# Designing a nanobody against a twin-arginine translocation signal domain-containing protein

How do you grip a surface where acidic and greasy side chains sit close together, bordered by glycine-rich loops? Charges need partners, nonpolar groups need cover, and exposed backbone needs hydrogen bonds. That is the problem posed by this site on a twin-arginine translocation signal domain-containing protein. All structures and binding changes here are a computer's predictions, not laboratory observations.

Target sequence: MKRREFLKKASTVATIGGVVATAGCIGGGGGLEIQSHRASSGMFGGLEIVGTAKNTSSRTLSYAQVEAVFYDSRGTQLESGFDNINNLGAGRTWEFSIPYLGFDESRVHSYEVFAR

Starting nanobody: QVQLVESGGGLVQAGGSLRLSCAASGFTISTFHAYWYRQAPGKEREWVAAISKNGIYTRYADSVKGRFTISRDNAKNTVYLQMNSLKPEDTAVYYCNVLRRRPSDPDISYWGQGTQVTVSA

The predicted pose of the binder on its target:
Amino acid sequence: MKRREFLKKASTVATIGGVVATAGCIGGGGGLEIQSHRASSGMFGGLEIVGTAKNTSSRTLSYAQVEAVFYDSRGTQLESGFDNINNLGAGRTWEFSIPYLGFDESRVHSYEVFAR
Amino acid sequence: QVQLVESGGGLVQAGGSLRLSCAASGFTISTFHAYWYRQAPGKEREWVAAISKNGIYTRYADSVKGRFTISRDNAKNTVYLQMNSLKPEDTAVYYCNVLRRRPSDPDISYWGQGTQVTVSA
């Protein structure tokens, strides 16, 4: 029970601008698997987590979600965000994009992503 | 051809309201996050409001919280800024901006030409 949630929470941790070693655990039993993620920042916008998630099941997911939780350098949790999609077909890949909309973007040190 | 066109600006008395529209043509806005910025004469452009591509997340600059509301109608390919309780300090050119960041490809961003909002005392 809590072990699966812990493994999901620990499976994708990244520092801003860095490469993240993904744990060997796959996202929860819903069939949504996060396959890539990175922090992005550019002249046109602020901090954003962009990536791909795949429906690895044989069924359409009526609702799929990726949540990003952000932390400062001390591990303090900051604002969180998510992106979602309806009716993601079996075997299909979805591009997600999660902006950080907090005013304290300069404090953001790392993030985790979770398939829901 | 790709365009973002703002409309709805004008002259209004303090305490009044305006609704800005940002209409996209030549591309589908639903895959883009959307933003409003403004620039007063002699000042740097400042961010005003943001809305995520799915419409769920909205954020506002402190100076406009409670007075301005950003929204989107993806079926109409349009983003809106409802501005209530306007103050002379809100006088500026308002710009619409959209952004799509892609995992493996360059970001895509478009800007409108802006619409003037003037708030008289």

Residues are numbered sequentially along each chain, not by an antibody scheme. Mutations are always in the binder, and each candidate is built on and compared with the template, the best design so far.

1. For binding to the target, N54D/R100E is predicted to be detrimental. In the template, CDR2's N54 hydrogen-bonds to target D83 and N84, and CDR3's R100 forms a salt bridge with target E95. The candidate has no reliable pose, but both mutations put an acid where it would face another, so repulsion is a reasonable guess.

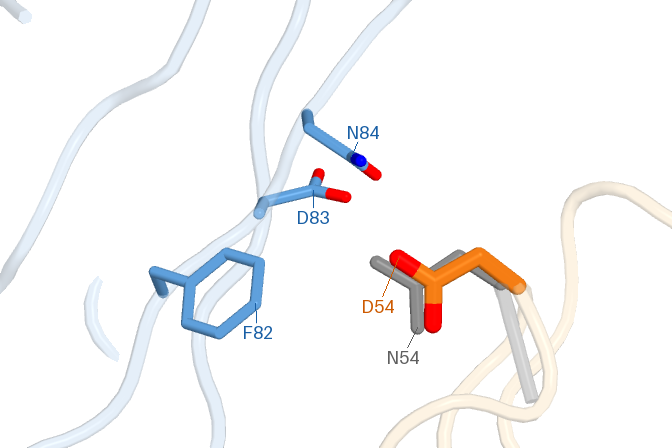
N54D laid onto the template's pose near target F82, D83 and N84, with the old side chain gray, the new one orange and target residues blue. Only one of the repeated predictions is pictured each time, with dashes for its possible hydrogen bonds; the text goes by what most predictions agree on, which may be fewer bonds.

2. Following I56R/L99D, the target is expected to be bound worse than by the template. I56 in CDR2 rests on target F82, and L99 in CDR3 on target F44. No convincing complex emerges, perhaps because charged groups make poor substitutes for aliphatic ones against these rings.

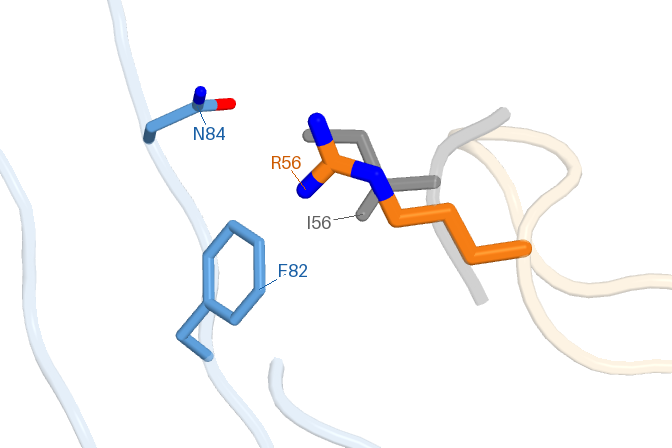
I56R beside target F82 and N84.

3. Should the binder carry A50G/Y57Q, its predicted affinity rises sharply. In CDR2, Q57 keeps the tyrosine's contact with target G81 and F82 and its hydrogen bond to the F82 backbone, but releases target L101. G50 only grazes that leucine, where A50 had no steady contact. Binder Y35 now reaches target L101, W47 meets target G102 and H33 leans on target E48, although R100 loses its salt bridge. The smaller pair may let the surfaces settle closer. This becomes the template.

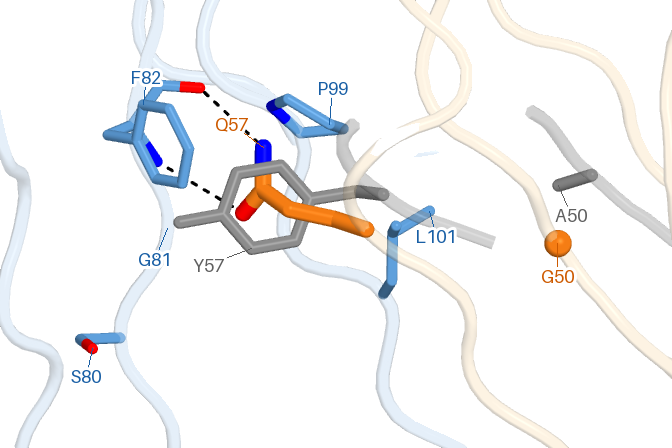
A50G/Y57Q with target G81, F82, P99 and L101.

4. H33L/R59L, in the binder's CDR1 and CDR2, greatly weakens modelled binding. H33 hydrogen-bonds to target E48 and S97 and lies against P99, while R59 pairs with target E79 and touches L101. The candidate cannot be placed with confidence. Leucine can supply neither polar interaction, which may explain the loss.

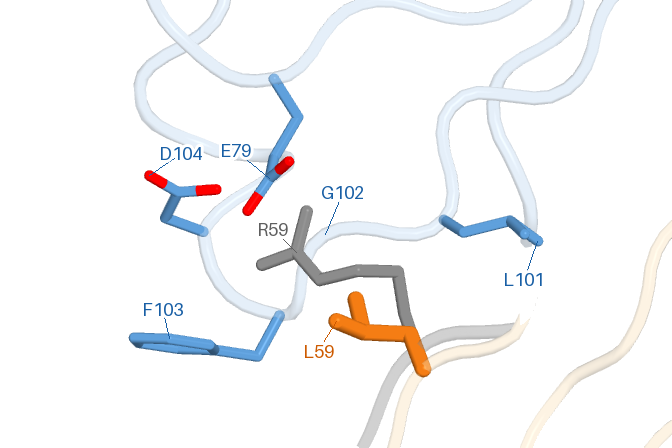
R59L near target E79, L101 and F103.

5. S52Q/P103K is predicted to be strongly detrimental. S52 in CDR2 only brushes target P99 and L101, whereas P103 in CDR3 sits on target G51, T52 and E95. Lysine might seem a natural partner for that glutamate, but no dependable pose results. Crowding at 52 or loss of proline's rigidity could be responsible.

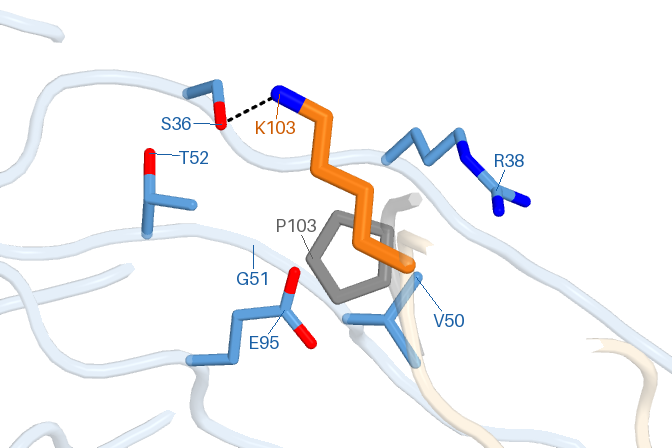
P103K among target R38, G51, T52 and E95.

6. With S52Y/R102F, the target should be bound far worse than by the template. Y52 presses on target P99 and L101, and F102 keeps the arginine's backbone hydrogen bond to target R38. However, binder H33 loses its packing on target E48, W47 leaves target G102, and N54 loses its bond to target N84. The added bulk may wedge the interface apart.

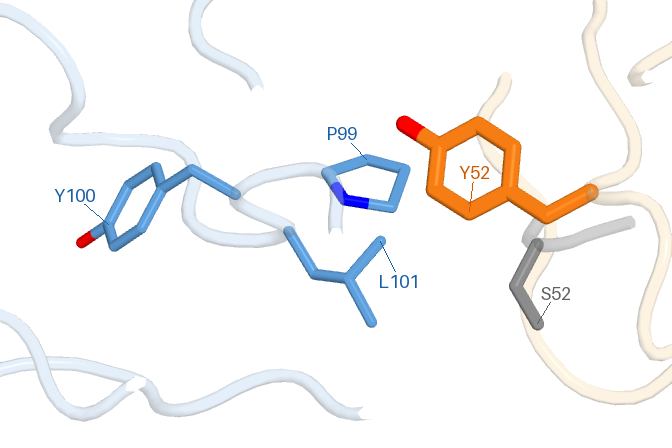
S52Y beside target P99, Y100 and L101.

7. Give the binder Q57K/R59D and its computed affinity falls steeply. K57 abandons target G81 and F82 for G102, F103 and a salt bridge with target E105. D59 finds no lasting partner where arginine had target E79 and L101. Binder W47 and N54 also lose contacts, and binder D105 ends up near the like-charged target E95. The new salt bridge apparently cannot pay for all this.

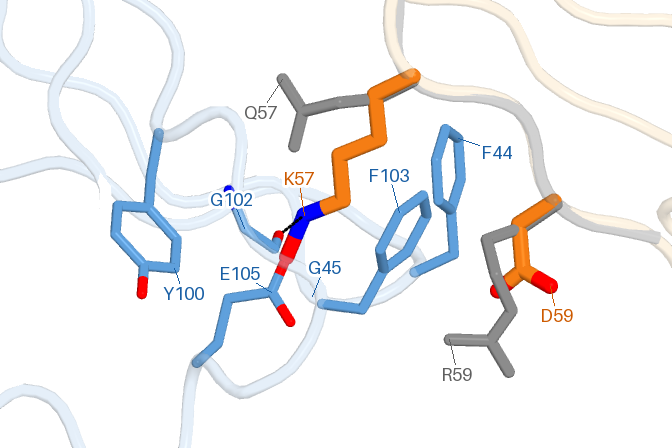
Q57K/R59D near target G102, F103 and E105, with the old binder laid onto the new pose.

8. In CDR3, L99R/D107S markedly weakens predicted binding. L99, by now only skimming target G46 and E48, becomes an arginine lying against target G45. S107 gives up the aspartate's faint touch on target S40, and binder R102 gains a salt bridge with target E95. These contacts do not explain so large a loss.

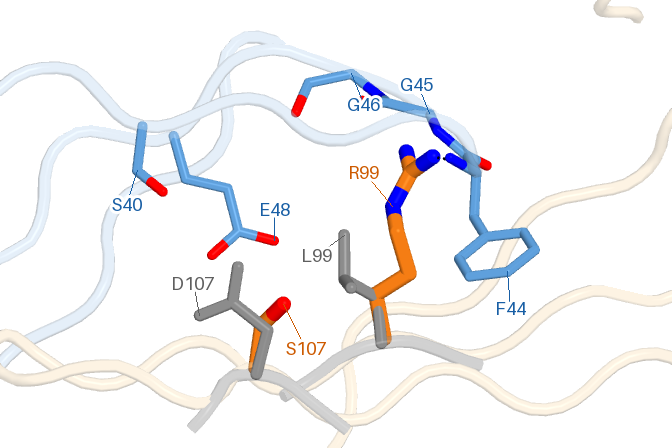
L99R/D107S near target S40, G45, G46 and E48.

9. For binding, H33K/I51L is expected to be very harmful. I51 in CDR2 hardly reaches target L101, while H33 engages target E48, S97 and P99. No trustworthy pose is found. Both leucine and lysine at 33 have now appeared in poor candidates, hinting that histidine's compact polar ring matters, though neither was tried alone.

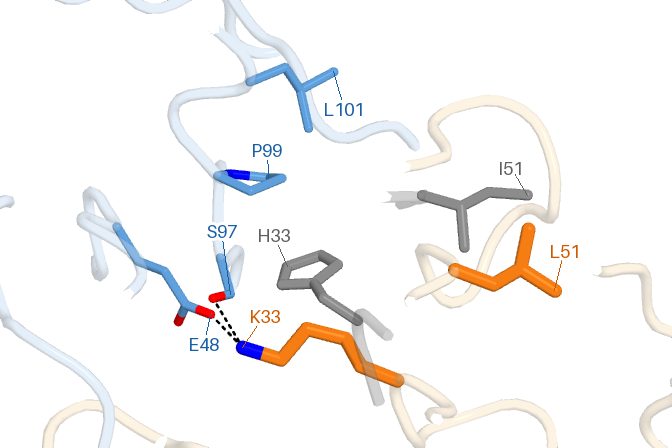
H33K/I51L with target E48, S97, P99 and L101.

10. Following Q57Y/P103F, the model has the target bound much worse than by the template. The original tyrosine returns opposite target G81 and F82, and a large ring replaces the proline on target G51, T52 and E95. The pose is uncertain, and with two changes this cannot show whether glutamine drove the earlier gain.

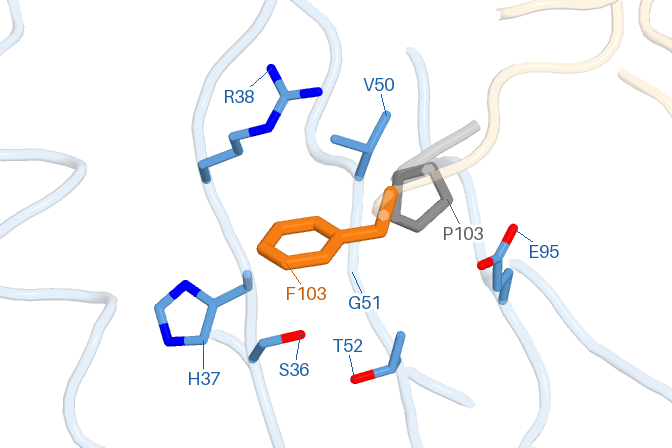
P103F near target R38, V50, T52 and E95.

11. Should the binder carry R101S/P103A, its predicted affinity drops heavily. R101 in CDR3 forms a salt bridge with target E48, lies along S40 and S41, and hydrogen-bonds to S40 and the backbone of G45 and G46. The candidate has no credible pose. Serine lacks the reach and charge for that network, and alanine probably covers less of the proline's patch.

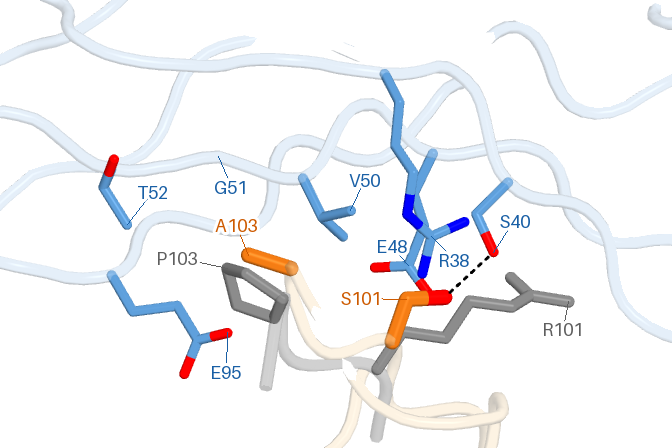
R101S/P103A with target S40, E48, V50 and E95.

12. I56V/D105R, spanning CDR2 and CDR3, strengthens modelled binding. V56 stays on target F82, as isoleucine did. D105 had no steady partner, but R105 forms a salt bridge with target E95. Binder P103 adds contact with target V50, while R101 loses its hydrogen bond to target S40. The charge reversal is the likelier cause, though it is not isolated. Both mutations enter the template.

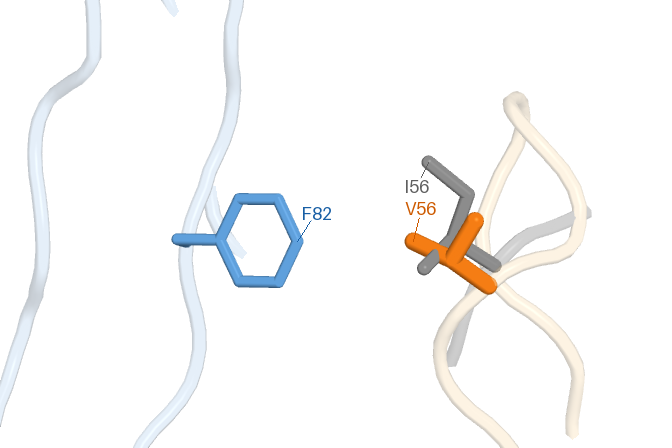
I56V against target F82.

13. Q57I/L99Q is computed to be highly detrimental. I57 touches target G81, F82 and L101, but its side chain cannot replace glutamine's hydrogen bond to the F82 backbone. Q99 only brushes the target loop where leucine rested on G46. Binder R59 and P103 also lose packing on target E79 and V50, respectively. Nonpolar contact alone may not be enough at 57.

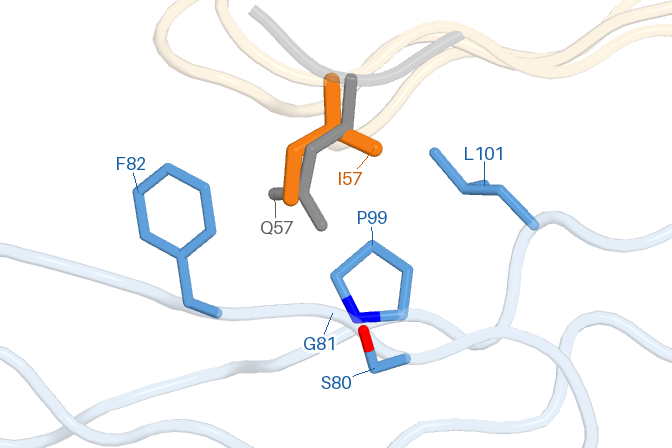
Q57I with target G81, F82 and L101.

14. With Y35S/R101L, the target is predicted to be bound far worse than by the template. Y35 in CDR1 lies against target L101, and R101 ties target E48 to the G45 and G46 backbone. The model settles on no clear pose. Serine is probably too short for the first job, and leucine has no polar groups for the second.

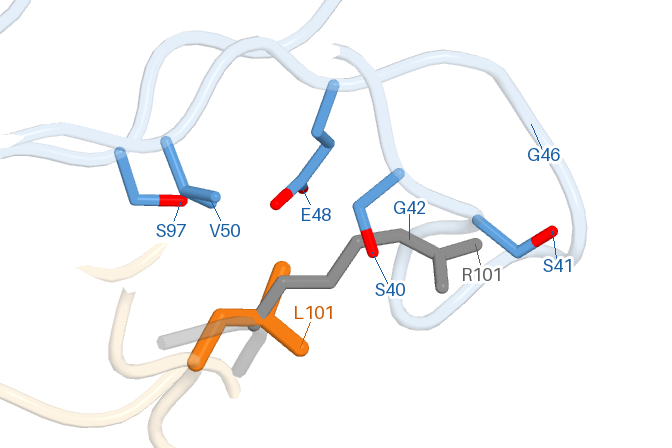
R101L near target S40, G46, E48 and V50.

15. If the binder carries V56L/N97W, its expected affinity climbs substantially. L56 continues to cover target F82. N97 in CDR3 made no steady contact, whereas W97 lies across target F44, G45 and G46. Glycines leave their backbone open to a flat ring, so tryptophan plausibly supplies much of the gain, although leucine may contribute. This is the new template.

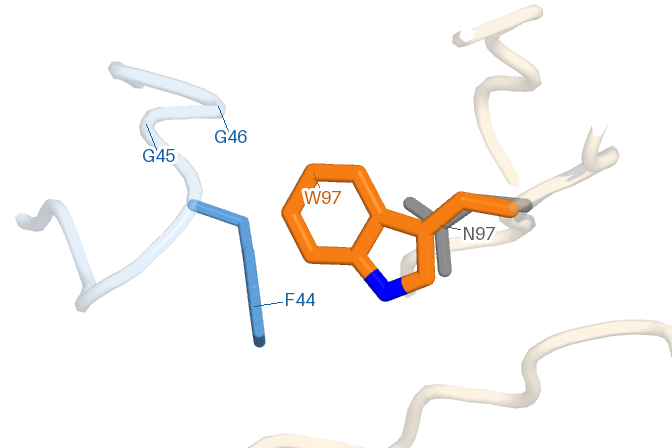
N97W against target F44, G45 and G46.

16. The CDR3 pair W97N/R101V severely weakens predicted binding. It removes both the ring on target F44, G45 and G46 and the arginine that bonds to the same loop and to target E48. No firm pose remains, and the blame cannot be divided between the two.

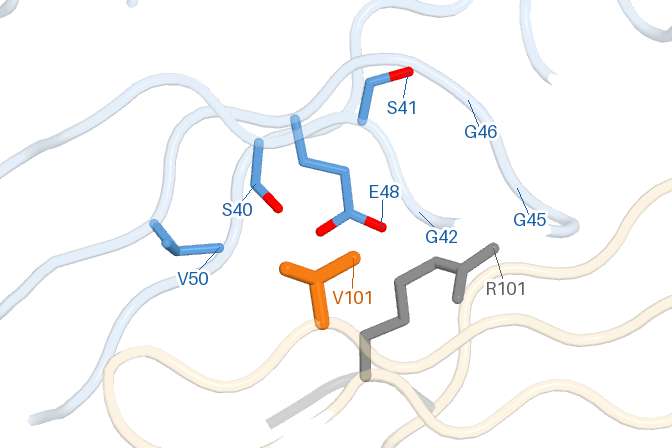
R101V near target S40, G45, G46 and E48.

17. For binding, R101L/R105V is predicted to be very costly. L101 fits against target S40, E48 and V50, but lacks arginine's salt bridge and bonds to the loop backbone. V105 lets go of target E95. Backbone hydrogen bonds also disappear between binder H33 and target S97, and between binder P103 and target R38. Filling the space seems a poor substitute for pairing the charges.

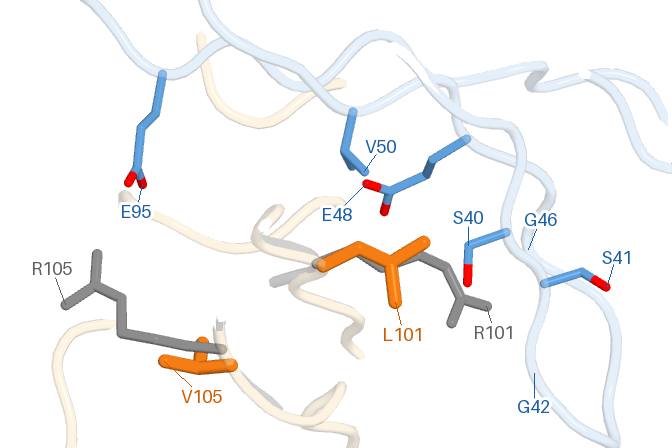
R101L/R105V with target S40, E48, V50 and E95.

18. Following L99R/P103N, the target should be bound much worse than by the template. R99 goes from leucine's simple contact with target G46 to bonding with target S40, E48 and the G46 backbone. Binder R101 loses its bonds to that loop's backbone and sits near the positive target R38, suggesting that the two binder arginines compete for one site. N103 only skims proline's patch and loses the backbone bond to target R38.

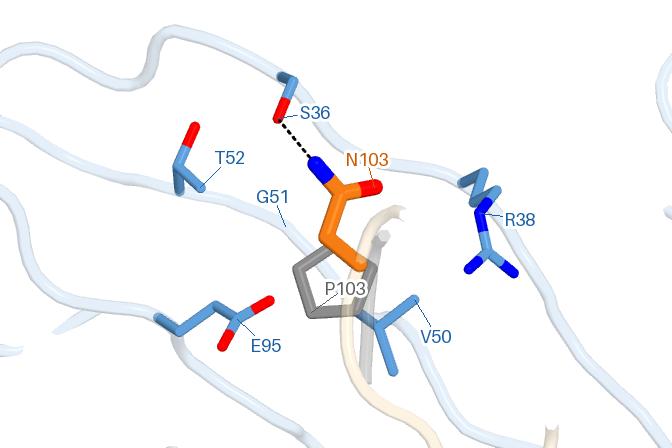
P103N near target R38, V50, G51 and E95.

19. Should the binder carry L56M/P103M, its predicted affinity holds roughly steady. M56 covers target F82 as leucine did. M103 preserves proline's contacts with target V50, G51 and E95 and its backbone bond to R38, adding packing on R38 and a backbone bond to E95. Proline therefore appears replaceable here, but the template stays as it is.

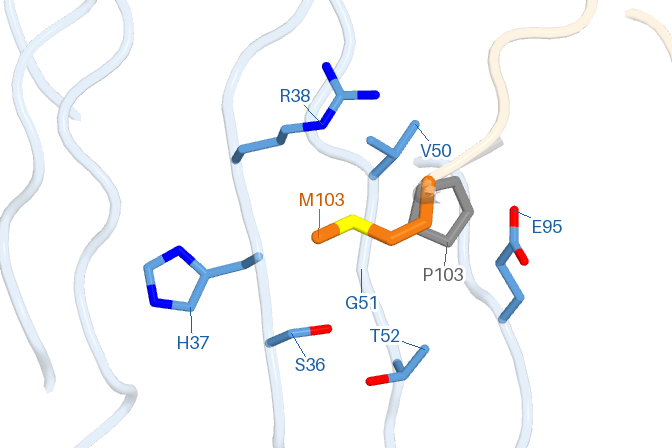
P103M with target R38, V50, G51 and E95.

The best design is candidate 15, which carries A50G/I56L/Y57Q/N97W/D105R relative to the start. It is predicted to bind far better than the starting nanobody, with a confidently modelled interface.

Final sequence: QVQLVESGGGLVQAGGSLRLSCAASGFTISTFHAYWYRQAPGKEREWVAGISKNGLQTRYADSVKGRFTISRDNAKNTVYLQMNSLKPEDTAVYYCWVLRRRPSRPDISYWGQGTQVTVSA

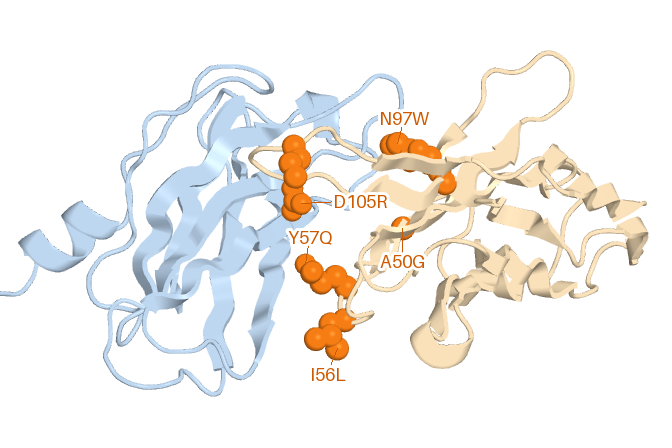
The final complex, with the target pale blue, the binder pale orange and side chains that differ from the start as orange spheres.

So what does this target want? Because mutations came in pairs, preferences at single positions are inferences. The predictions favor positive partners for its acids: binder K53 for target D83, R59 for E79, R101 for E48 and R105 for E95. R101 also bonds to the backbone of the target's glycine loop, and every candidate replacing it fares much worse. Around these charges, the predictions favor neutral hydrogen-bonding groups, with binder H33 at target S97, N54 at target N84 and Q57 at the target F82 backbone.

On the nonpolar patches, they favor a broad ring at binder 97 over target F44 to G46, supported by framework Y37 and W111. Binder Y35 and W47 cover the target loop from L101 to F103. Position 56 accepts several medium-sized nonpolar side chains against target F82, and 103 suits proline or methionine over target V50 and G51. Small residues at 50 and 52 appear to leave room for a close fit.

The things to avoid are acids facing target acids, purely nonpolar replacements for the polar anchors, bulk at 52, and charged or polar substitutes for binder L99. Several poor candidates gain contacts, so a new contact is best judged alongside whatever it displaces.